# Design review: a minibinder against a MarR-type HTH protein

The starting design was an 85-residue helical minibinder, set against an HTH MarR-type domain-containing protein from Actinomycetes mainly through the binder's first, third and fourth helices. All structures and binding effects here are predictions, not measurements, and may be mistaken.

Target: MGDGDDGNGDARSLAERAERAARAEQAAEAAGSELVHDFGLLFKAAGRLEQRIDAALRARCGIHHTMFELLIRLCREPGEEVSQAMLAGELVLTSSGTTRLIDRMEEAGLVRRRRPSPTDRRVTVVEATGQGRAVFLEAAAVHAEVVEECFVVPVDDADYTALVRALTAINTAVGGRAERRAGGPGGPGTS

Starting design: SEELFDEFVEDVREVLEQQGFPEELIDAAIEVLREYEEEYLELGRIDIDRLLDVLFDFADEEGVPDAYELVFFVMRIARYFFPNS

This is the structural model for those sequences.
Amino acid sequence: MGDGDDGNGDARSLAERAERAARAEQAAEAAGSELVHDFGLLFKAAGRLEQRIDAALRARCGIHHTMFELLIRLCREPGEEVSQAMLAGELVLTSSGTTRLIDRMEEAGLVRRRRPSPTDRRVTVVEATGQGRAVFLEAAAVHAEVVEECFVVPVDDADYTALVRALTAINTAVGGRAERRAGGPGGPGTS
Amino acid sequence: SEELFDEFVEDVREVLEQQGFPEELIDAAIEVLREYEEEYLELGRIDIDRLLDVLFDFADEEGVPDAYELVFFVMRIARYFFPNS
């Protein structure tokens, strides 16, 4: 009758641990996939909002979103000279793409080019025209409307408040240096 | 035009390389743009809303954070190449 179930009991115990380990591995893979998907939701929401703004700008102001970004840069600091090279770097465009964009905006009467010094032929300053500033103001109003309709209205107040709090925490964590242990005094929690 | 789309793809590659995206991801994104080009050539215009959806479907399939970020650079370039879409 000594049916030595020590070996049988050990085999069942090993099988139970193997099954639990397999389930834990599957759960970890699913959680990792869900995290990437959730991260993707953030980018999709931002990208789709930006596209709605672009569509509204095209329909109501006759400009696309990248032109609006250029006008923001020119109009936010009225006394500052902005070179074509600065625009290429800040808008993250190729040199040829920047030239093409500015040519089109100049042809539309939104901007003009100026060479501030004959001795520094590499510098071309870009300025908004009066029409360009008027279009910028219209575009800013359209932008605000789309943000209200597509970012604020669809989200109830509690979720909106939680969303802003979460995004603020994320920006603080990644915009600051890697926590106090990293050491140096930070700039403002940028980025 | 087919020439305009070629220029668009060239600018996309240049910008994505400058931004340090992985070469394999860049190649995959450009392949998706070349597949989308068939719709552009048939319609004679870009459907820029459709392009955004195509690119986010690509990012979902790649399943890496860089793929989602990449979409923003491509769309910025598309907007100035195809301003009347």

Binder residues F56, Y68 and F72 gathered around target F43, while binder F73, R76 and Y80 lay along the target's L91–L93 stretch. Salt bridges joined binder E7, D53 and D60 to target R100, R48 and K44 respectively, and binder R79 to target E50 and D54. Each trial mutated the current lead, initially this design.

## Trial 1: Q19I and L52Q

According to the prediction, Q19I with L52Q made the binder worse at holding the target. In helix 1, I19 kept the contact with target V92 and added target R181. In helix 3, Q52 stayed against target Q51 but exchanged target R48 for G47. Losing leucine's nonpolar contact with the arginine may have hurt, though neither mutation was tested alone.

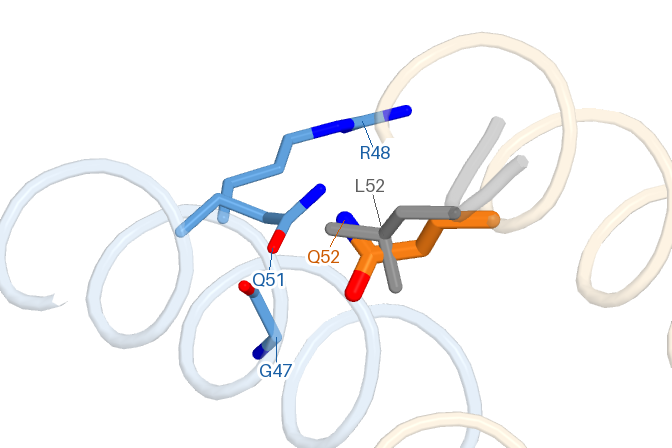
L52Q is shown with the old side chain in gray, the new one in orange, and target G47, R48 and Q51 in blue. In every panel, a dashed line is a polar contact in that particular model; the description keeps to bonds found in a majority of the models.

## Trial 2: E69R and M75D

The E69R and M75D variant showed a large loss in computed affinity. Binder E69 had rested on target F43, and binder M75 had only grazed target Q51. The variant could not be placed reliably, so its contacts offer no explanation. Either the charge reversal or the introduction of aspartate, a poor helix former, might have disturbed helix 4.

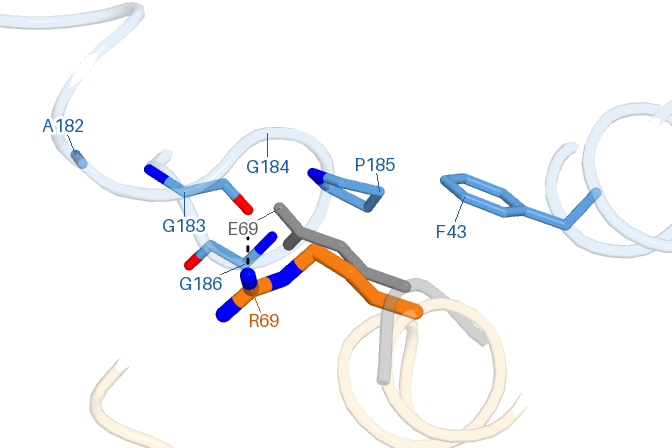
E69R is shown with target F43 and the A182–G186 stretch.

## Trial 3: E14H and F72Y

One would expect the E14H and F72Y variant to bind more weakly than the current lead. Binder H14 retained the contact with target T94. Binder Y72 remained against target F43, A46 and G47, adding hydrogen bonds to the F43 and G47 backbone and a contact with P185. Elsewhere, binder F81 lost target R100. Burying a hydroxyl may have cost more than those bonds repaid, but E14H could also have been responsible.

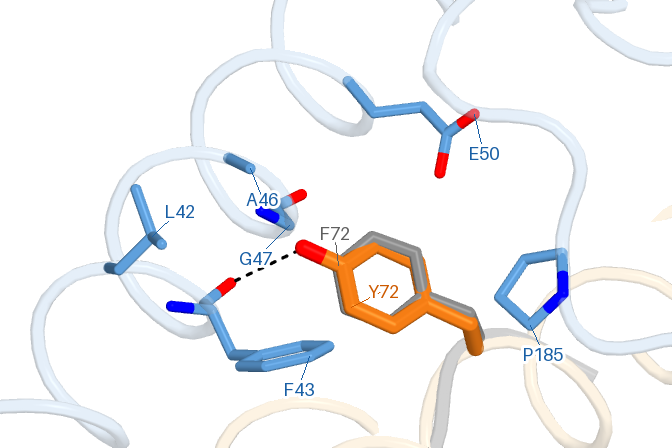
F72Y is shown with target residues including F43, A46, G47 and P185.

## Trial 4: R79K

The R79K variant's modelled affinity was lower than the current lead's. The arginine had bridged to target E50 and D54 and hydrogen-bonded to target Q51. Lysine still touched D54 but, of those polar links, kept only the E50 bridge, and binder R76 stopped resting against target L91. Since charge was conserved, the site probably favored arginine's broad guanidinium group, which can engage several partners at once.

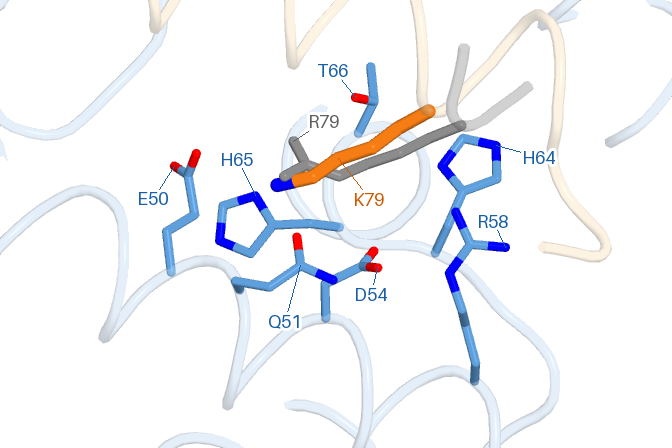
R79K is shown with target residues including E50, Q51 and D54.

## Trial 5: I48F and N84D

Introducing I48F and N84D raised the predicted affinity. Binder I48 had scarcely reached target Q51 and R58, whereas the larger phenylalanine lay against both. In the binder's terminal loop, D84 replaced a faint contact with target R58 by a salt bridge to target R104. Binder F21 and Y80 also picked up target R181 and R100 respectively, while binder D49 lost its hydrogen bond to target Q51. Fuller packing and charge pairing were both plausible contributors, and the pair was carried forward in the current lead.

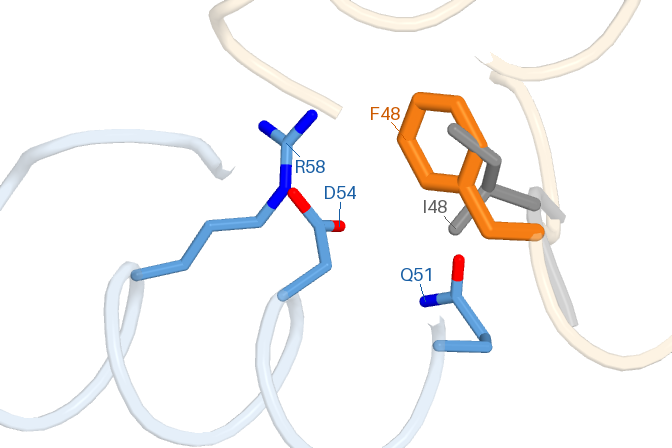
I48F is shown with target Q51, D54 and R58, with the old binder laid onto the new pose.

## Trial 6: L52D

The prediction was that L52D made the binder far worse at holding the target. Leucine had covered target R48 and Q51, whereas aspartate touched only Q51 and formed no salt bridge with R48. A short, charged side chain was probably costly to strip of water here. A nearby arginine need not call for an acid, because its stem also offers nonpolar surface.

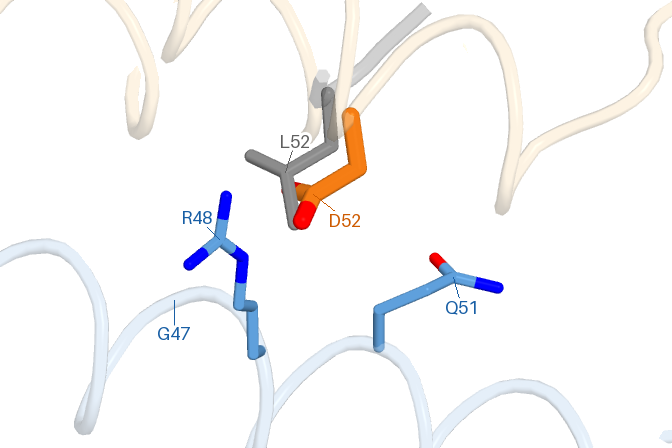
L52D is shown with target G47, R48 and Q51.

## Trial 7: F73E

F73E, assessed against the target, gave a loss in predicted affinity. The phenylalanine had leaned on target V92, and glutamate found no lasting partner. Binder R76 also lost target L93, and binder Y80 lost target R100. The ring likely supplied hydrophobic cover for the valine and helped seat the neighboring turns of helix 4.

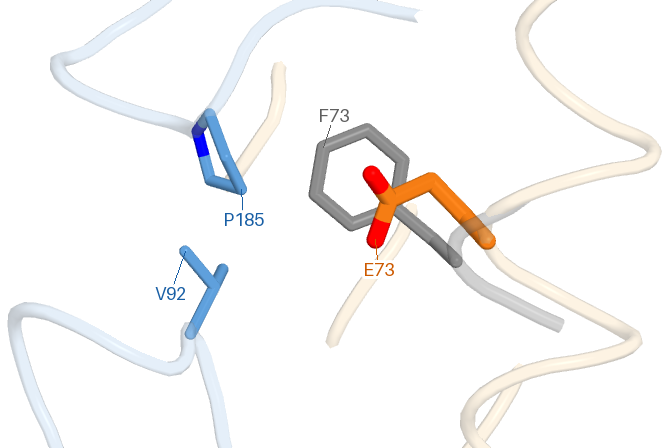
F73E is shown with target V92 and P185.

## Trial 8: F48H and D49N

The F48H and D49N variant was expected to bind more weakly than the current lead. Histidine only skimmed target Q51 and R58, where phenylalanine had sat closely, and binder Y80 lost target R100. Binder position 49 stayed at the fringe of target Q51. This pointed toward the smaller, more polar ring as the cause, without isolating it.

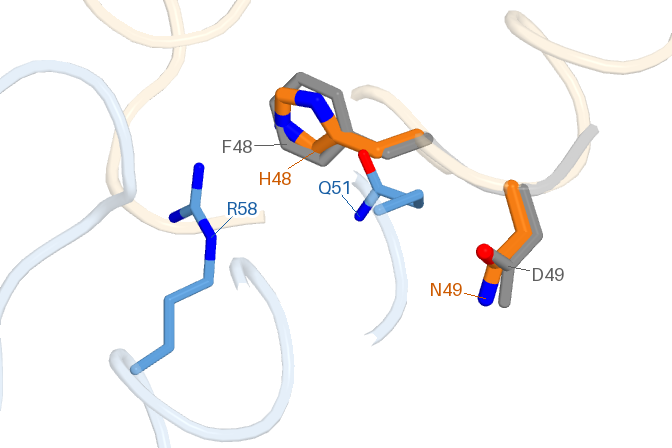
F48H and D49N are shown with target Q51 and R58, with the old binder laid onto the new pose.

## Trial 9: Q18T

The computed affinity of Q18T seemed about the same as the current lead's. Glutamine and threonine both made only glancing contact with target P185, so there was apparently little to gain or lose. The mutation was not kept.

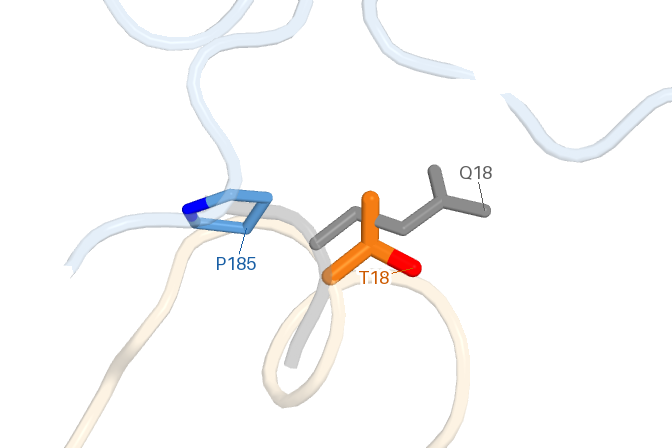
Q18T is shown with target P185.

## Trial 10: G20D and D49Q

Introducing G20D and D49Q left the predicted affinity about level, and neither was kept. The binder's loop glycine had brushed target R181, G184 and P185, while aspartate held no stable contact. Binder Q49 remained marginal to target Q51. Binder F21, D66 and E69 all lost their links to target R181, suggesting that this loop near the target's end contributed little.

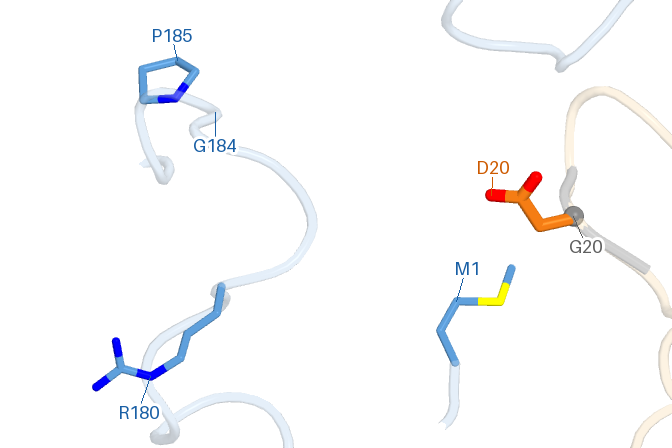
G20D is shown with target M1, R180, G184 and P185.

## Trial 11: F21Y and Y68I

As modelled, F21Y with Y68I weakened the binder's hold on the target. Binder position 21 lost target R181, and I68 kept target F43 but no longer reached G40. Binder F56 moved from target F43 and G47 to R48, while binder Y80 gained target L101. Because R181 contacts had seemed dispensable, disruption of the aromatic cluster around F43 was the likelier cause.

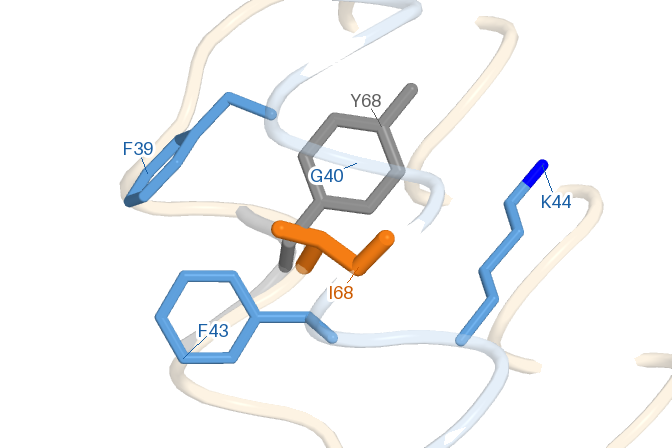
Y68I is shown with target F39, G40, F43 and K44.

## Trial 12: V15F and D66Y

The V15F and D66Y variant registered a loss in computed affinity. Binder F15 settled against target V92 and T94, which valine had hardly reached, but binder Q19 and E14 lost their contacts there. D66Y removed a salt bridge to target R181 without gaining a steady partner, and binder F21 also left R181. The bulky ring at position 15 may have displaced its neighbors, although the mutations' effects could not be separated.

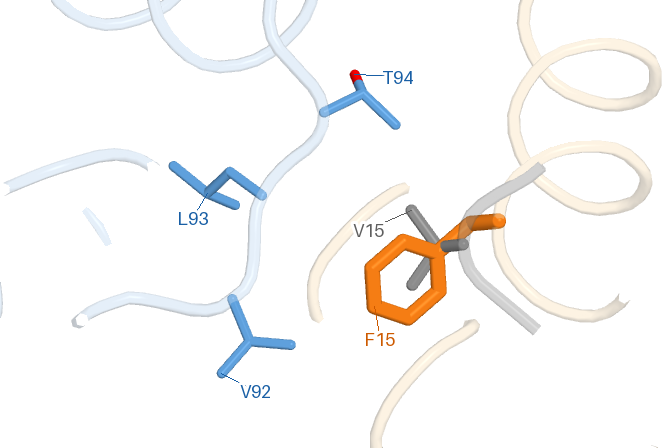
V15F is shown with target V92, L93 and T94.

## Trial 13: F48E and F73S

With F48E and F73S, one would expect looser binding than with the current lead. Binder E48 hydrogen-bonded to target Q51 and bridged to R58, but sat near the like charge of target D54. Serine at binder position 73 gave up target V92, and the binder's links to target R181 disappeared. Repulsion may have offset the new bonds, and the loss of V92 echoed F73E.

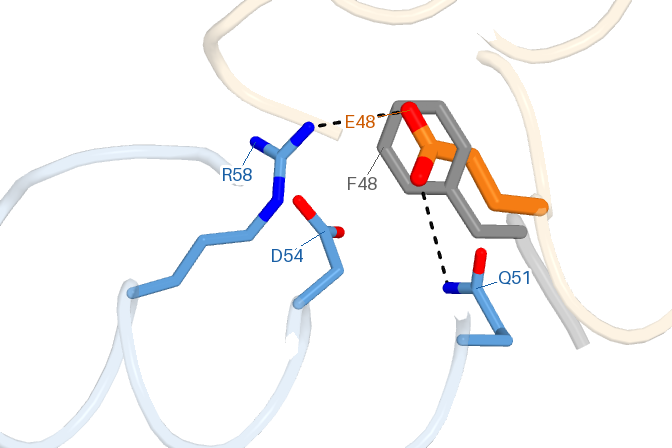
F48E is shown with target Q51, D54 and R58.

## Trial 14: D11N and E69I

Predicted affinity for the D11N and E69I variant fell below the current lead's. Binder N11 kept the hydrogen bond to target T94 but fitted less snugly. Binder I69 still met target F43 but could not form salt bridges with R180 and R181. The bridges from binder D66 to target R181 and from binder D84 to target R104 also went. Removing acids may have worsened the match to this arginine-rich surface, though each mutation's share was unclear.

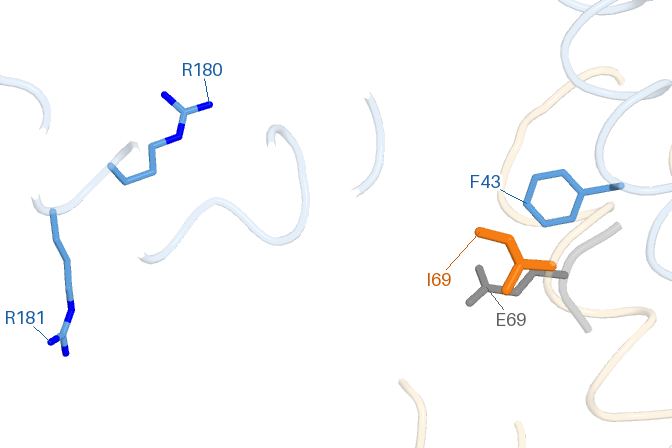
E69I is shown with target F43, R180 and R181.

## Trial 15: Y80V

Introducing Y80V raised the modelled affinity, and the mutation was kept. Valine preserved tyrosine's contacts with target L93, G97 and R100 and added T66 and L101. Binder R79 now met target H64, including through a backbone hydrogen bond, and binder D11 gained a hydrogen bond to target S96. The compact, nonpolar side chain probably let the end of helix 4 settle closer to the target.

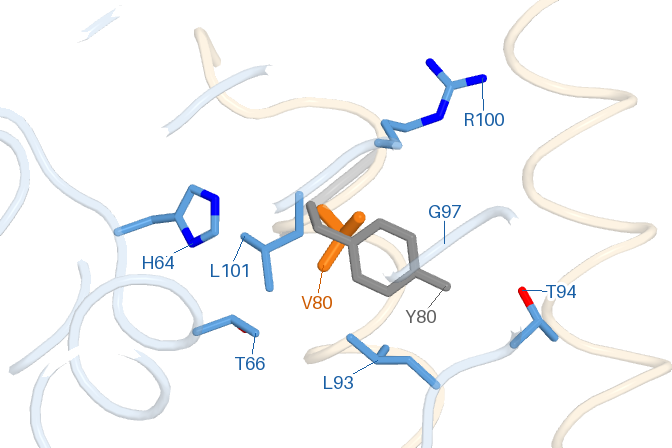
Y80V is shown with target residues including T66, L93, G97, R100 and L101.

## The design with I48F, Y80V and N84D

The best design overall carried I48F, Y80V and N84D. It ranked far above the start in predicted binding, and its interface was modelled with confidence.

Final design: SEELFDEFVEDVREVLEQQGFPEELIDAAIEVLREYEEEYLELGRIDFDRLLDVLFDFADEEGVPDAYELVFFVMRIARVFFPDS

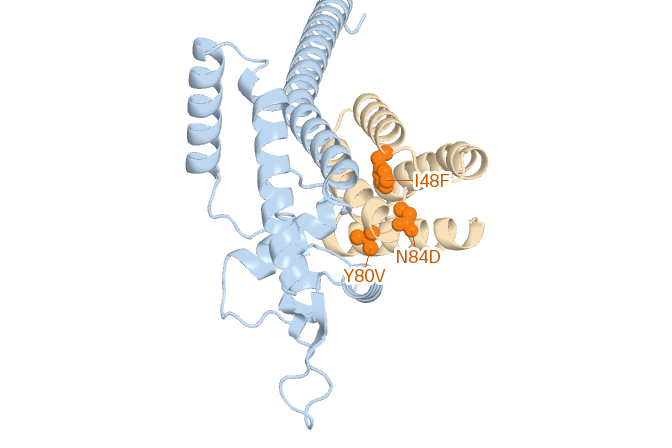
The final complex is shown with the target in pale blue, the binder in pale orange, and the I48F, Y80V and N84D side chains as orange spheres.

The predictions favored nonpolar side chains sized to each site: phenylalanine at binder position 48 against target Q51 and R58, leucine at 52 against target R48, phenylalanine at 73 on target V92, and compact valine at 80 beside target L93 and L101. They also favored keeping binder F56, Y68 and F72 around target F43, although F56 was never varied and the others changed only in pairs.

Among charged positions, they preferred arginine to lysine at binder 79, facing target E50 and D54. Paired mutations gave more tentative support to acids at binder 11, 69 and 84, facing target T94, R180/R181 and R104 respectively. The clearest things to avoid were aspartate at binder 52, glutamate at 73, and E69R combined with M75D. Extra hydrogen bonds or bulk did not reliably improve predicted binding when existing contacts were lost along the way.